The starting design is a 73-residue minibinder whose two helices and N-terminal loop lie against a bacterial HAD family hydrolase. Every effect described here is judged from a predicted complex, so structures and outcomes alike are computed, not measured.

Target sequence: MEHAPQLVVSDIDGTLLNSQDRVIPRLREVIARAVRSGAEVALATGRPHRWIYPVLEQLPVRPVCVTANGAVLYDSGEDKVLRAHELAPETMSDVVAAARGALAAHGGVAVACERVGTSAFDPEDETFVISPGYVHTWAEQGFGVLTEEEVVSEPAVKMILRNDNLTAPQMYGLIAPHVDESKAHVTFSMNEGLIEVAAPGVTKALGVSTLAELHGIEQTRTVAFGDMPNDIEMLRWVGFGVAMGNARDEVKAAADHVTGTNDEGGVAQVLERWF

Starting design: MRLLTPEELKKDFQRQLAEMRKNHKNYIRYQRKYKGASEEEIEKIRKRFKKFLKKYKEDYEERLKKLKRLNAQ

Predicted complex (target, then binder):
């Protein structure tokens, strides 16, 4: 607490970024001071590594990033994947078969996969692949269209299942009982009919602990910031876990400290204690 | 670790801009081929993208200024 951390880790959405998707000047300045003082700065996010560059462009550094909720450890300074936790094609085929059976009366299922590649700049039409029925709404984000069979034919760090007739909780309730949880983890983050599937046991905490080890940084010299339930393991693992003021109650309860909201500069408020 | 240089930021910006243009073309193709988008719908998508790029370029200029100030400190 009284000693400056050697590793600073921040979630992106709702934490590093304010409600306008900006890294505020105050935060940029304290990050620069932390780095000049010798601290390591890292990100931990649900975003795939290919989607973090709009955020990285707002930072004065190119950190190692825990991406895809821990499934990918990405070095943005060297533009390379250091670690990846992937779903096997056989597992993905089994989950799709289960989903298609469970959703037959509801219009079936459309599939997409995030493939890790080697770079954040691999052709997006090769790294994010969708089946023809999959609804893709982001005009700025690349993708390739393949048959469903081809979509699940190579390992992926995330598979996405969509159904336009159901909510995510409804899809989850129908699909999850039929998924072997030792092989795949099913979750969702929004109410729309979209379910995410990833390798089991992958968390932001796993990525952060790996990063600390690679730099020879003790757990007691680490600090992390987060706002959502997928941050809880990370906040508990670090030496000083900080929940944002806009965080959910269970996230605040898991943290050592609660700071201001993302719009109030909560991350900067804490870092300014040391830097 | 070290602070990013203005040259590295410019390189990243140019790479992202090129990728966004490529993705936009692919998105237009997808909308026509798989979603049956009308030419009116396509034109709205093009206008939205043009506005997005203008904002992105303006934001880049501000980010470059701020980075130069940080490196000068």
């Amino acid at each position: 607490m009284e000693h400056a951390p050697q590793l600073v880790v921040s979630d992106i959405d709702g934490t590093l970024l304010n409600s306008q998707d900006r890294v505020i000047p105050r935060l940029r300045e304290v990050i620069a001071r932390a780095v000049r003082s010798g601290a390591e700065v890292a990100l931990a996010t649900g975003r795939p590594h290919r989607w973090i560059y709009p955020v990285l462009e707002q930072l004065p550094v190119r950190p190692v990033c825990v991406t895809a909720n821990g499934a990918v450890l990405y070095d943005s300074g060297e533009d390379k994947v250091l670690r990846a936790h992937e779903l096997a094609p056989e597992t993905m085929s089994d989950v799709v078969a289960a989903a298609r059976g469970a959703l037959a009366a509801h219009g079936g299922v459309a599939v997409a996969c995030e493939r890790v590649g080697t770079s954040a700049f691999d052709p997006e039409d090769e790294t994010f692949v969708i089946s023809p029925g999959y609804v893709h709404t982001w005009a700025e984000q690349g993708f390739g269209v393949l048959t469903e069979e081809e979509v699940v034919s190579e390992p992926a760090v995330k598979m996405i299942l969509r159904n336009d007739n159901l909510t995510a909780p409804q899809m989850y309730g129908l699909i999850a009982p039929h998924v072997d949880e030792s092989k795949a983890h099913v979750t969702f983050s929004m109410n729309e009919g979209l379910i995410e599937v990833a390798a089991p046991g992958v968390t932001k905490a796993l990525g952060v602990s790996t990063l600390a080890e690679l730099h020879g940084i003790e757990q007691t010299r680490t600090v992390a910031f987060g706002d959502m339930p997928n941050d809880i393991e990370m906040l508990r693992w670090v030496g000083f876990g900080v929940a944002m003021g806009n965080a959910r109650d269970e996230v605040k309860a898991a943290a050592d400290h609660v700071t201001g909201t993302n719009d109030e500069g909560g991350v900067a408020q804490v870092l300014e204690r040391w830097f | 670790m070290r602070l990013l240089t203005p040259e590295e930021l410019k390189k990243d910006f140019q790479r992202q801009l090129a990728e966004m243009r490529k993705n936009h073309k692919n998105y237009i193709r997808y909308q026509r081929k798989y979603k049956g988008a009308s030419e009116e719908e396509i034109e709205k998508i093009r206008k939205r993208f043009k506005k997005f790029l203008k904002k992105y370029k303006e934001d880049y200029e501000e980010r470059l200024k701020k980075l130069k100030r940080l490196n000068a400190q």

The binder's loop runs over target Val35, Val41 and Pro60. Helix 1 stretches from target Arg62 past Phe121 and Glu124 to the loop around Phe143. Helix 2 returns past target Glu140, Glu57, Arg22 and Arg28 and ends beside Pro60.

Round 1 makes the replacement R15S, and the design ranks far lower. Binder Arg15, in helix 1, rests against target Phe121; with serine, the binder cannot be placed reliably. Serine is probably too short to cover the ring, though the lost charge may matter too. The start remains the working design.

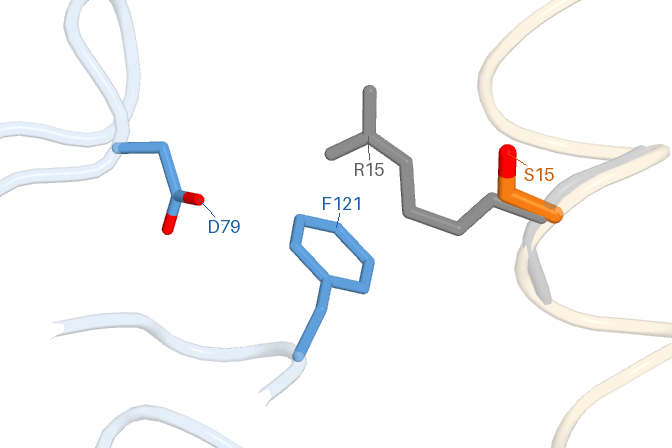
R15S beside target Asp79 and Phe121, with the old side chain gray, the new one orange and target residues blue. Dashes in these pictures mark polar contacts in a single prediction; some don't hold up in repeat predictions, and the text doesn't count them.

Round 2 combines D12E, R63N and N71H, and the modelled interface deteriorates sharply. Beforehand, binder Asp12 pairs with target Arg62, binder Arg63 pairs with target Glu57, and binder Asn71 only grazes target Arg36. Two salt bridges are at stake, but the variant has no dependable pose to show which replacement does the harm.

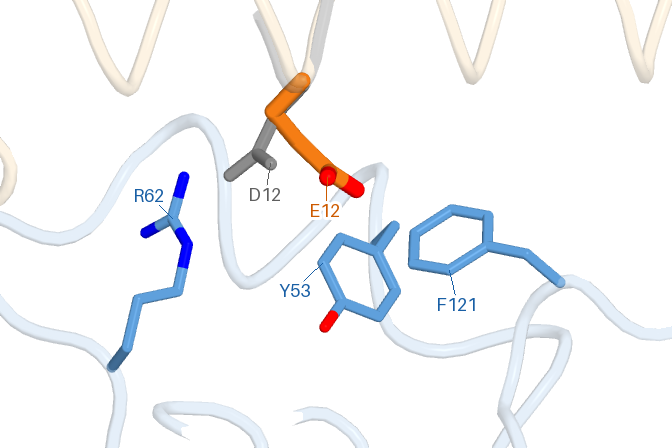
D12E laid onto the earlier pose, with target Tyr53, Arg62 and Phe121.

Round 3 tries F52K, D59Y and L67Q in helix 2, and the rank is about the same. Binder Lys52 turns packing against target Glu140 into a salt bridge, while Tyr59 gives up a bridge to target Arg22 and leans on target Glu57. Binder Gln67 covers target Pro60 as leucine does. Gains and losses may cancel, and none of the three is kept.

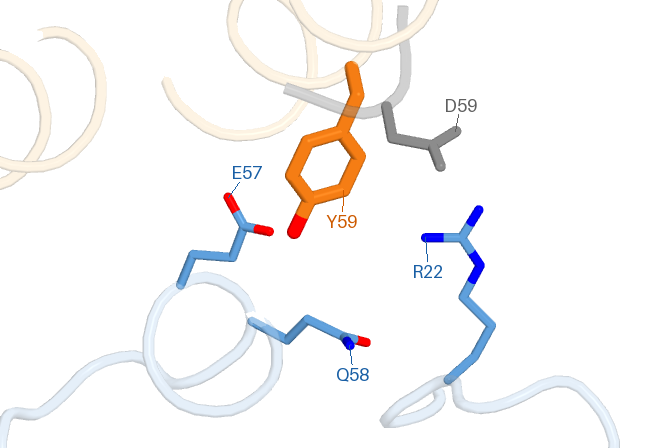
D59Y with target Arg22, Glu57 and Gln58.

In round 4, L67V underperforms badly in silico. Binder Leu67 sits on target Pro60, and the valine variant finds no convincing placement. Since glutamine holds that contact in round 3, reach seems to matter more than hydrophobicity. Valine is shorter, and its beta branching also suits a helix less well.

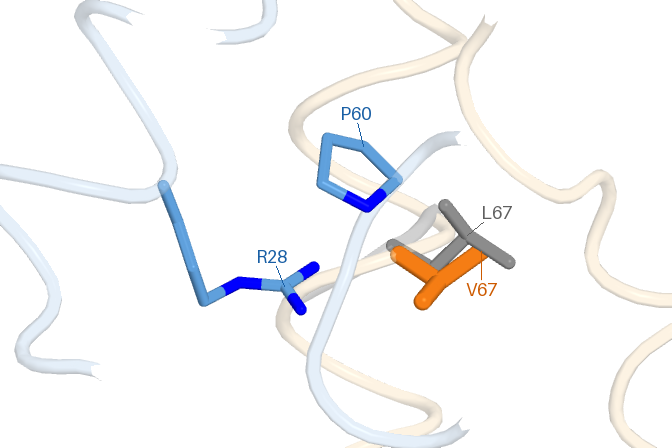
L67V laid onto the earlier pose, with target Arg28 and Pro60.

Round 5 makes E19K, and predicted affinity rises steeply. Binder Glu19, in helix 1, holds a negative charge near target Glu124. Lysine forms a salt bridge there instead, lies against target Phe121 and donates hydrogen bonds to the backbone of target Arg50 and Ala120. Turning repulsion into attraction is the likely cause. Binder Arg15 also gains a bridge to target Asp79, while binder Tyr27 and Tyr30 shed some contacts. This becomes the working design.

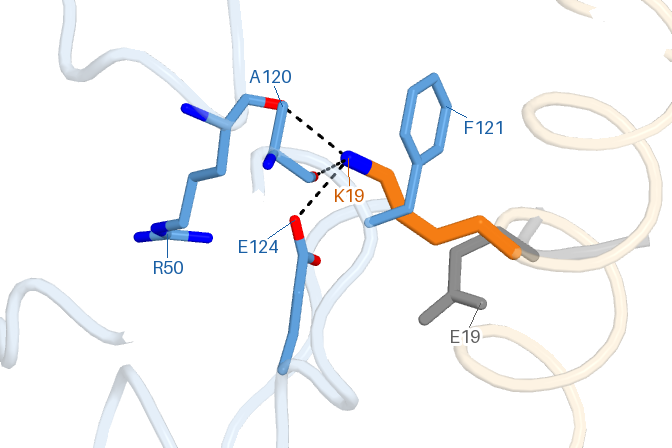
E19K with target Arg50, Ala120, Phe121 and Glu124.

With L9Y, K19E and Y27F, round 6 ranks lower. Binder Tyr9 adds a hydrogen bond to the backbone of target Glu57, but Glu19 forfeits the lysine's polar contacts, and binder Phe27 slips off target Ala139 and Phe143. Round 5 makes the charge reversal the main suspect, although it is not isolated here.

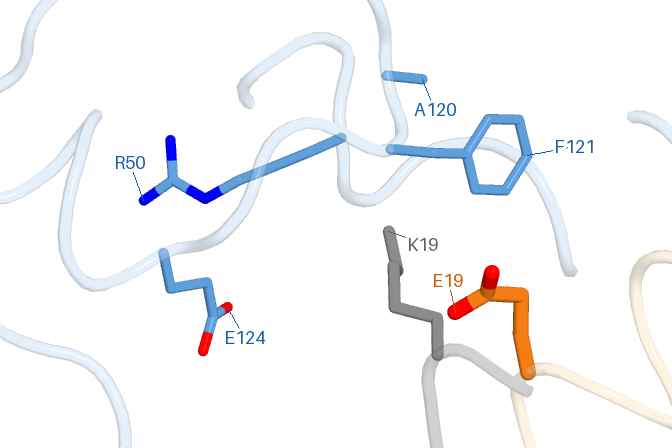
K19E with target Arg50, Ala120, Phe121 and Glu124.

Round 7 brings R2F, L3W and R15A, and predicted affinity falls steeply. In the working design, Arg2 hardly meets the target, Leu3 nestles against target Ala32, Val35 and Arg36, and binder Arg15 engages target Asp79 and Phe121. The variant's placement is uncertain. Losing the arginine could suffice, given round 1, though a bulky tryptophan may also fit poorly.

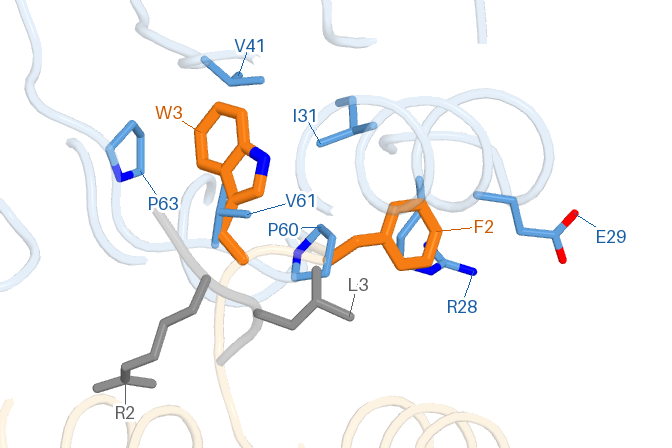
L3W and R2F laid onto the earlier pose, with target residues including Ile31, Val41 and Pro60.

Round 8 introduces F13Y, M20Y and K66E, and the modelled interface improves. Binder Lys66, in helix 2, faces the like charge of target Arg28, whereas glutamate pairs with it. Binder Tyr20 reaches target Glu140, where methionine has no lasting contact, and position 13 stays marginal. Bridges also appear from binder Asp59 and Arg69 to target Arg22 and Glu29, respectively. Charge matching and added packing may both contribute, and all three replacements enter the working design.

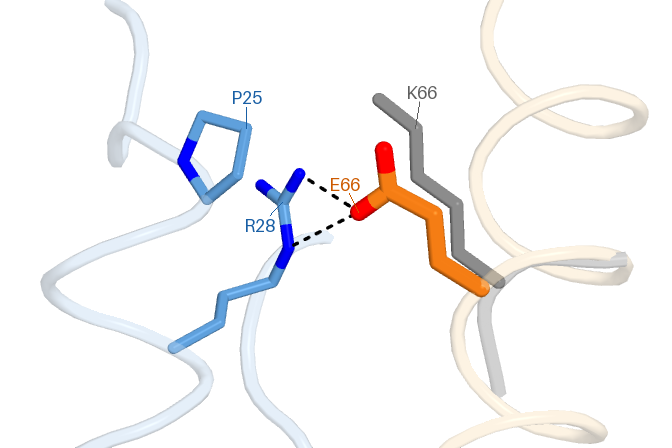
K66E with target Pro25 and Arg28.

Round 9 tests Y27F alone, and the rank hardly moves. Binder Tyr27 lies on target Ala139 and Phe143, and phenylalanine still meets Ala139. The hydroxyl appears dispensable, which also argues against blaming this replacement for round 6. Tyrosine stays.

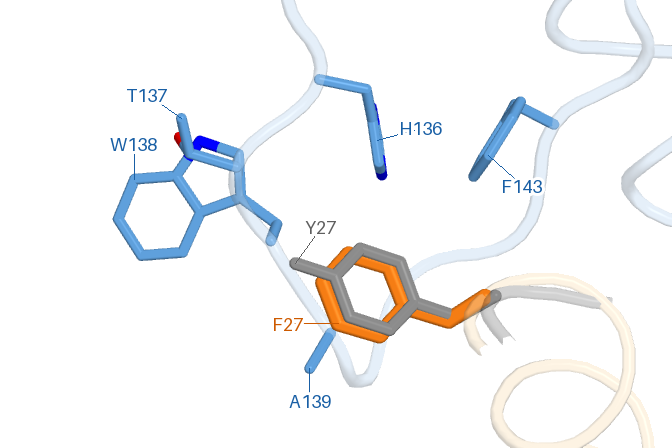
Y27F with target His136, Ala139, Phe143 and their neighbours.

In round 10, K19I lowers predicted affinity. Isoleucine touches target Phe121 but cannot make the lysine's salt bridge to target Glu124 or its hydrogen bonds to the target backbone. Binder Arg15 also loses target Asp79. Merely avoiding a negative charge here seems insufficient; the site appears to reward the amine itself.

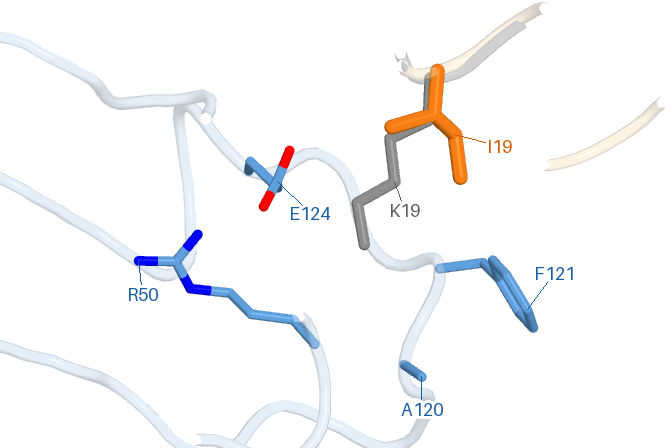
K19I with target Arg50, Ala120, Phe121 and Glu124.

Round 11 makes Y30W, which performs on a par with the working design in silico. Binder Tyr30, late in helix 1, hydrogen-bonds to the backbone of target Tyr134 and contacts target Phe143 and Val145. Tryptophan drops that bond and settles against target His136 and Phe143. Either aromatic seems acceptable, and tyrosine is retained.

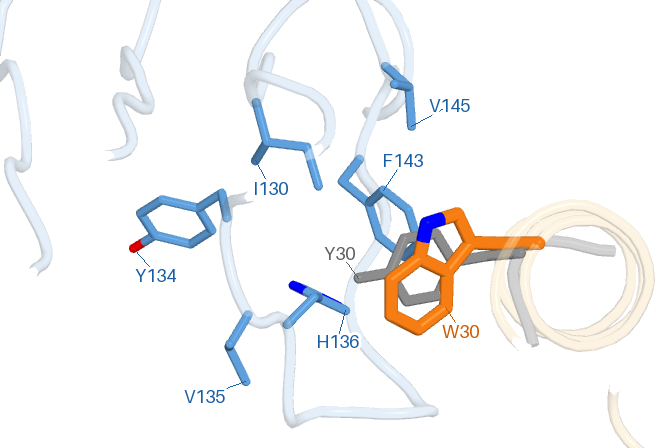
Y30W with target residues including Tyr134, His136, Phe143 and Val145.

Round 12 combines L4Y, Q16W and R48N, and the modelled interface deteriorates. Binder Tyr4 keeps the main-chain hydrogen bond to target Pro60 but no longer packs against it. Binder Asn48 loses the arginine's bridge to target Glu140. Binder Trp16 spreads over target Trp51, Tyr53, Pro54 and Phe121, a patch that glutamine only skims. The added contact does not rescue the set, and the cost cannot be pinned on one replacement.

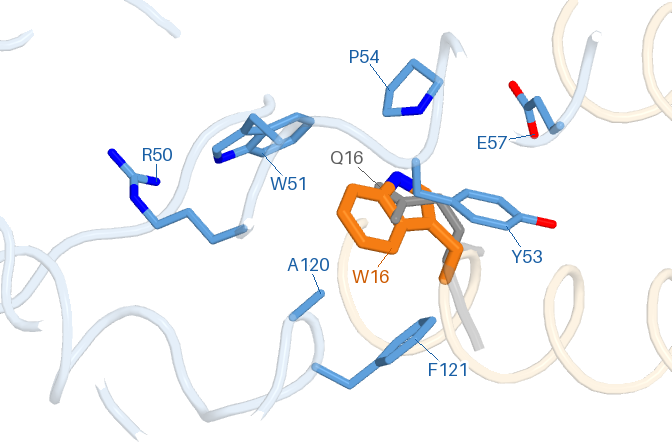
Q16W with target residues including Trp51, Tyr53, Pro54 and Phe121.

R48H, in round 13, leaves predicted affinity essentially level. The salt bridge from helix 2 to target Glu140 becomes a hydrogen bond, suggesting that a polar partner serves about as well as a charged one. The working design keeps arginine.

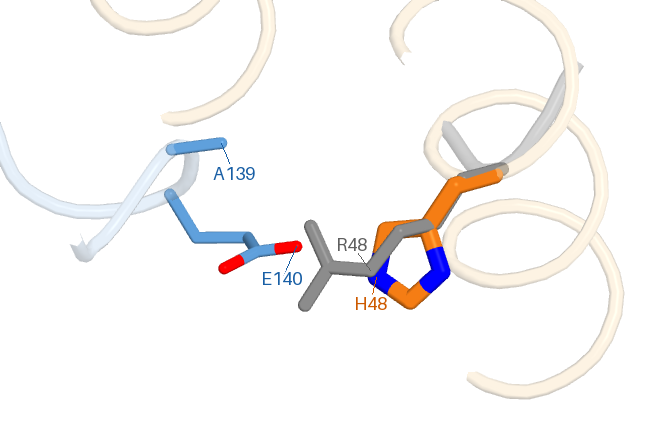
R48H with target Ala139 and Glu140.

Round 14 tries F52H, and the modelled interface holds steady. Histidine lies against target Glu140 just as binder Phe52 does. Together with the lysine of round 3, this suggests a permissive position. The replacement is not carried forward.

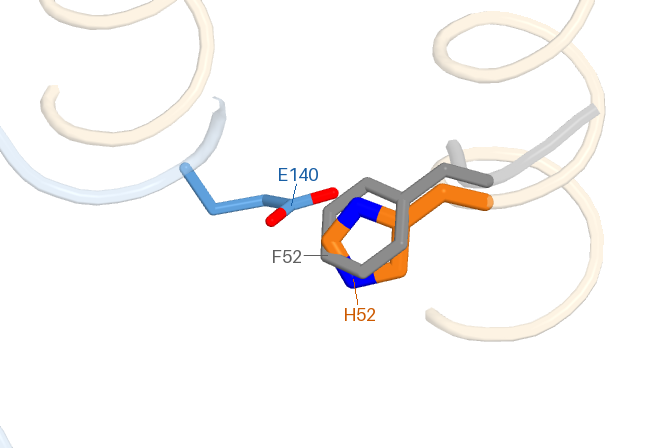
F52H with target Glu140.

Round 15 makes M1F, R15V and E66D, and the variant ranks far lower. Binder Met1 fits among target Val35, Glu40, Val41, Val61 and Pro63, of which phenylalanine retains only Pro63. Binder Val15 still touches target Phe121 but loses target Asp79, while binder Asp66 preserves the bridge to target Arg28. The first two replacements look the likelier causes: a rigid ring may not follow methionine's path, and valine cannot pair with an acid.

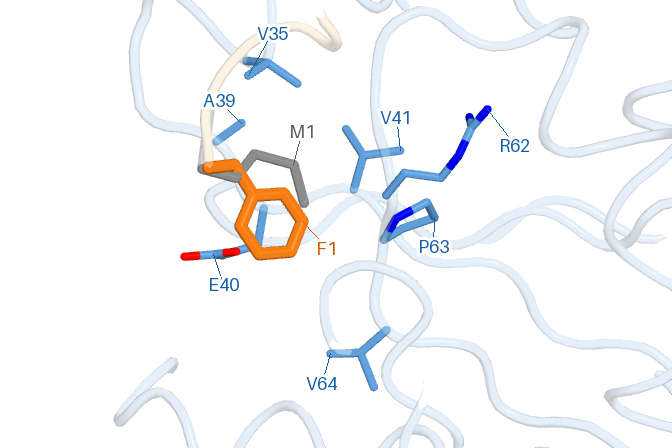
M1F with target residues including Val35, Glu40, Val41 and Pro63.

Round 16 pairs K19E with K55R and underperforms in silico. Binder Arg55 remains a positive charge near target Arg22, so little changes there. Binder Glu19 again gives up the links to target Glu124, Arg50 and Ala120, which probably explains the decline.

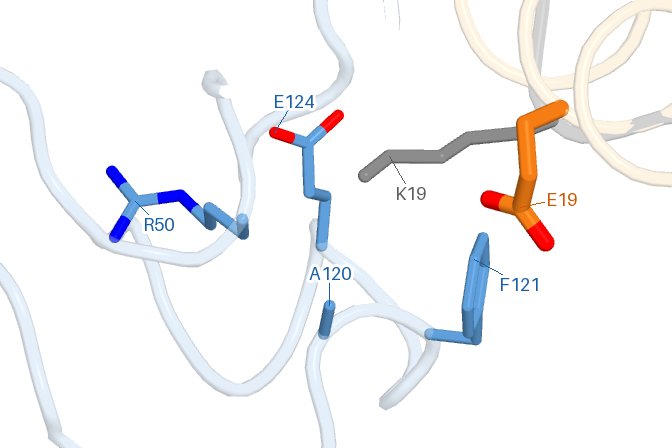
K19E beside target Arg50, Ala120, Phe121 and Glu124.

Round 17 pairs L4V with R63D and outperforms the working design in silico. By now binder Arg63 has lost its bridge to target Glu57 and sits near the like charges of target Arg22 and Arg28. Aspartate bridges to both, and binder Lys55 no longer crowds target Arg22. Binder Val4 keeps the leucine's contacts and adds target Val61. The charge reversal is a plausible reason, but neither replacement is tested alone. Both are kept.

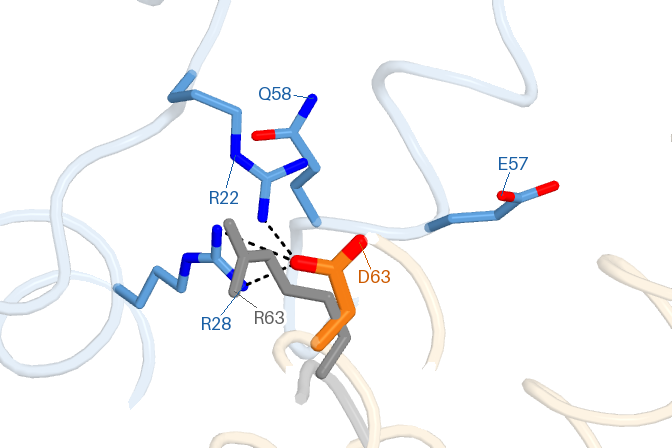
R63D with target Arg22, Arg28, Glu57 and Gln58.

The best design of the series carries L4V, F13Y, E19K, M20Y, R63D and K66E. It ranks far higher than the start, and its interface is predicted with confidence.

Final design: MRLVTPEELKKDYQRQLAKYRKNHKNYIRYQRKYKGASEEEIEKIRKRFKKFLKKYKEDYEEDLKELKRLNAQ

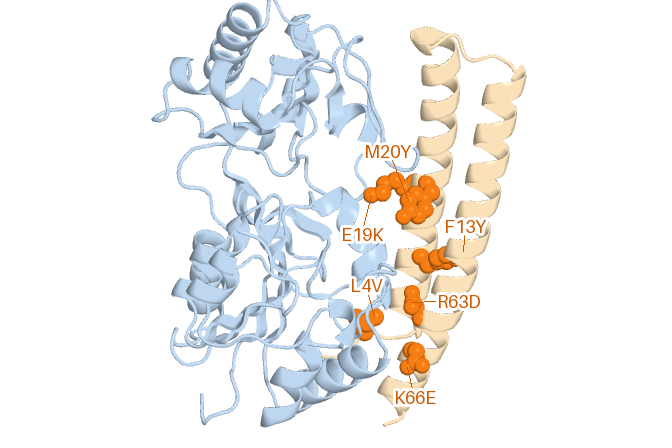
The final complex, with the target pale blue, the binder pale orange and side chains that differ from the start as orange spheres.

Against this target, the predictions most clearly favor long, positive side chains on binder helix 1: Arg15 for target Asp79 and Phe121, and Lys19 for target Glu124 and the nearby backbone. On helix 2 they favor acids facing target Arg22 and Arg28, supplied by binder Asp59, Glu62 and Asp63. That evidence comes from combined replacements, and the bridge from binder Glu66 does not persist in the final model.

Around target Pro60 and Val35, the favored binder packs with aliphatic side chains: a flexible Met1, Leu3, valine or leucine at position 4, Leu70, and a residue with leucine's reach at 67. Binder positions 27 and 30 accept the other aromatics tried, and 48 and 52 accept histidine. The predictions argue against shortening binder Arg15, placing an acid or isoleucine at 19, or using valine at 67. Less certainly, they also disfavor bulky aromatics in the binder's N-terminal loop.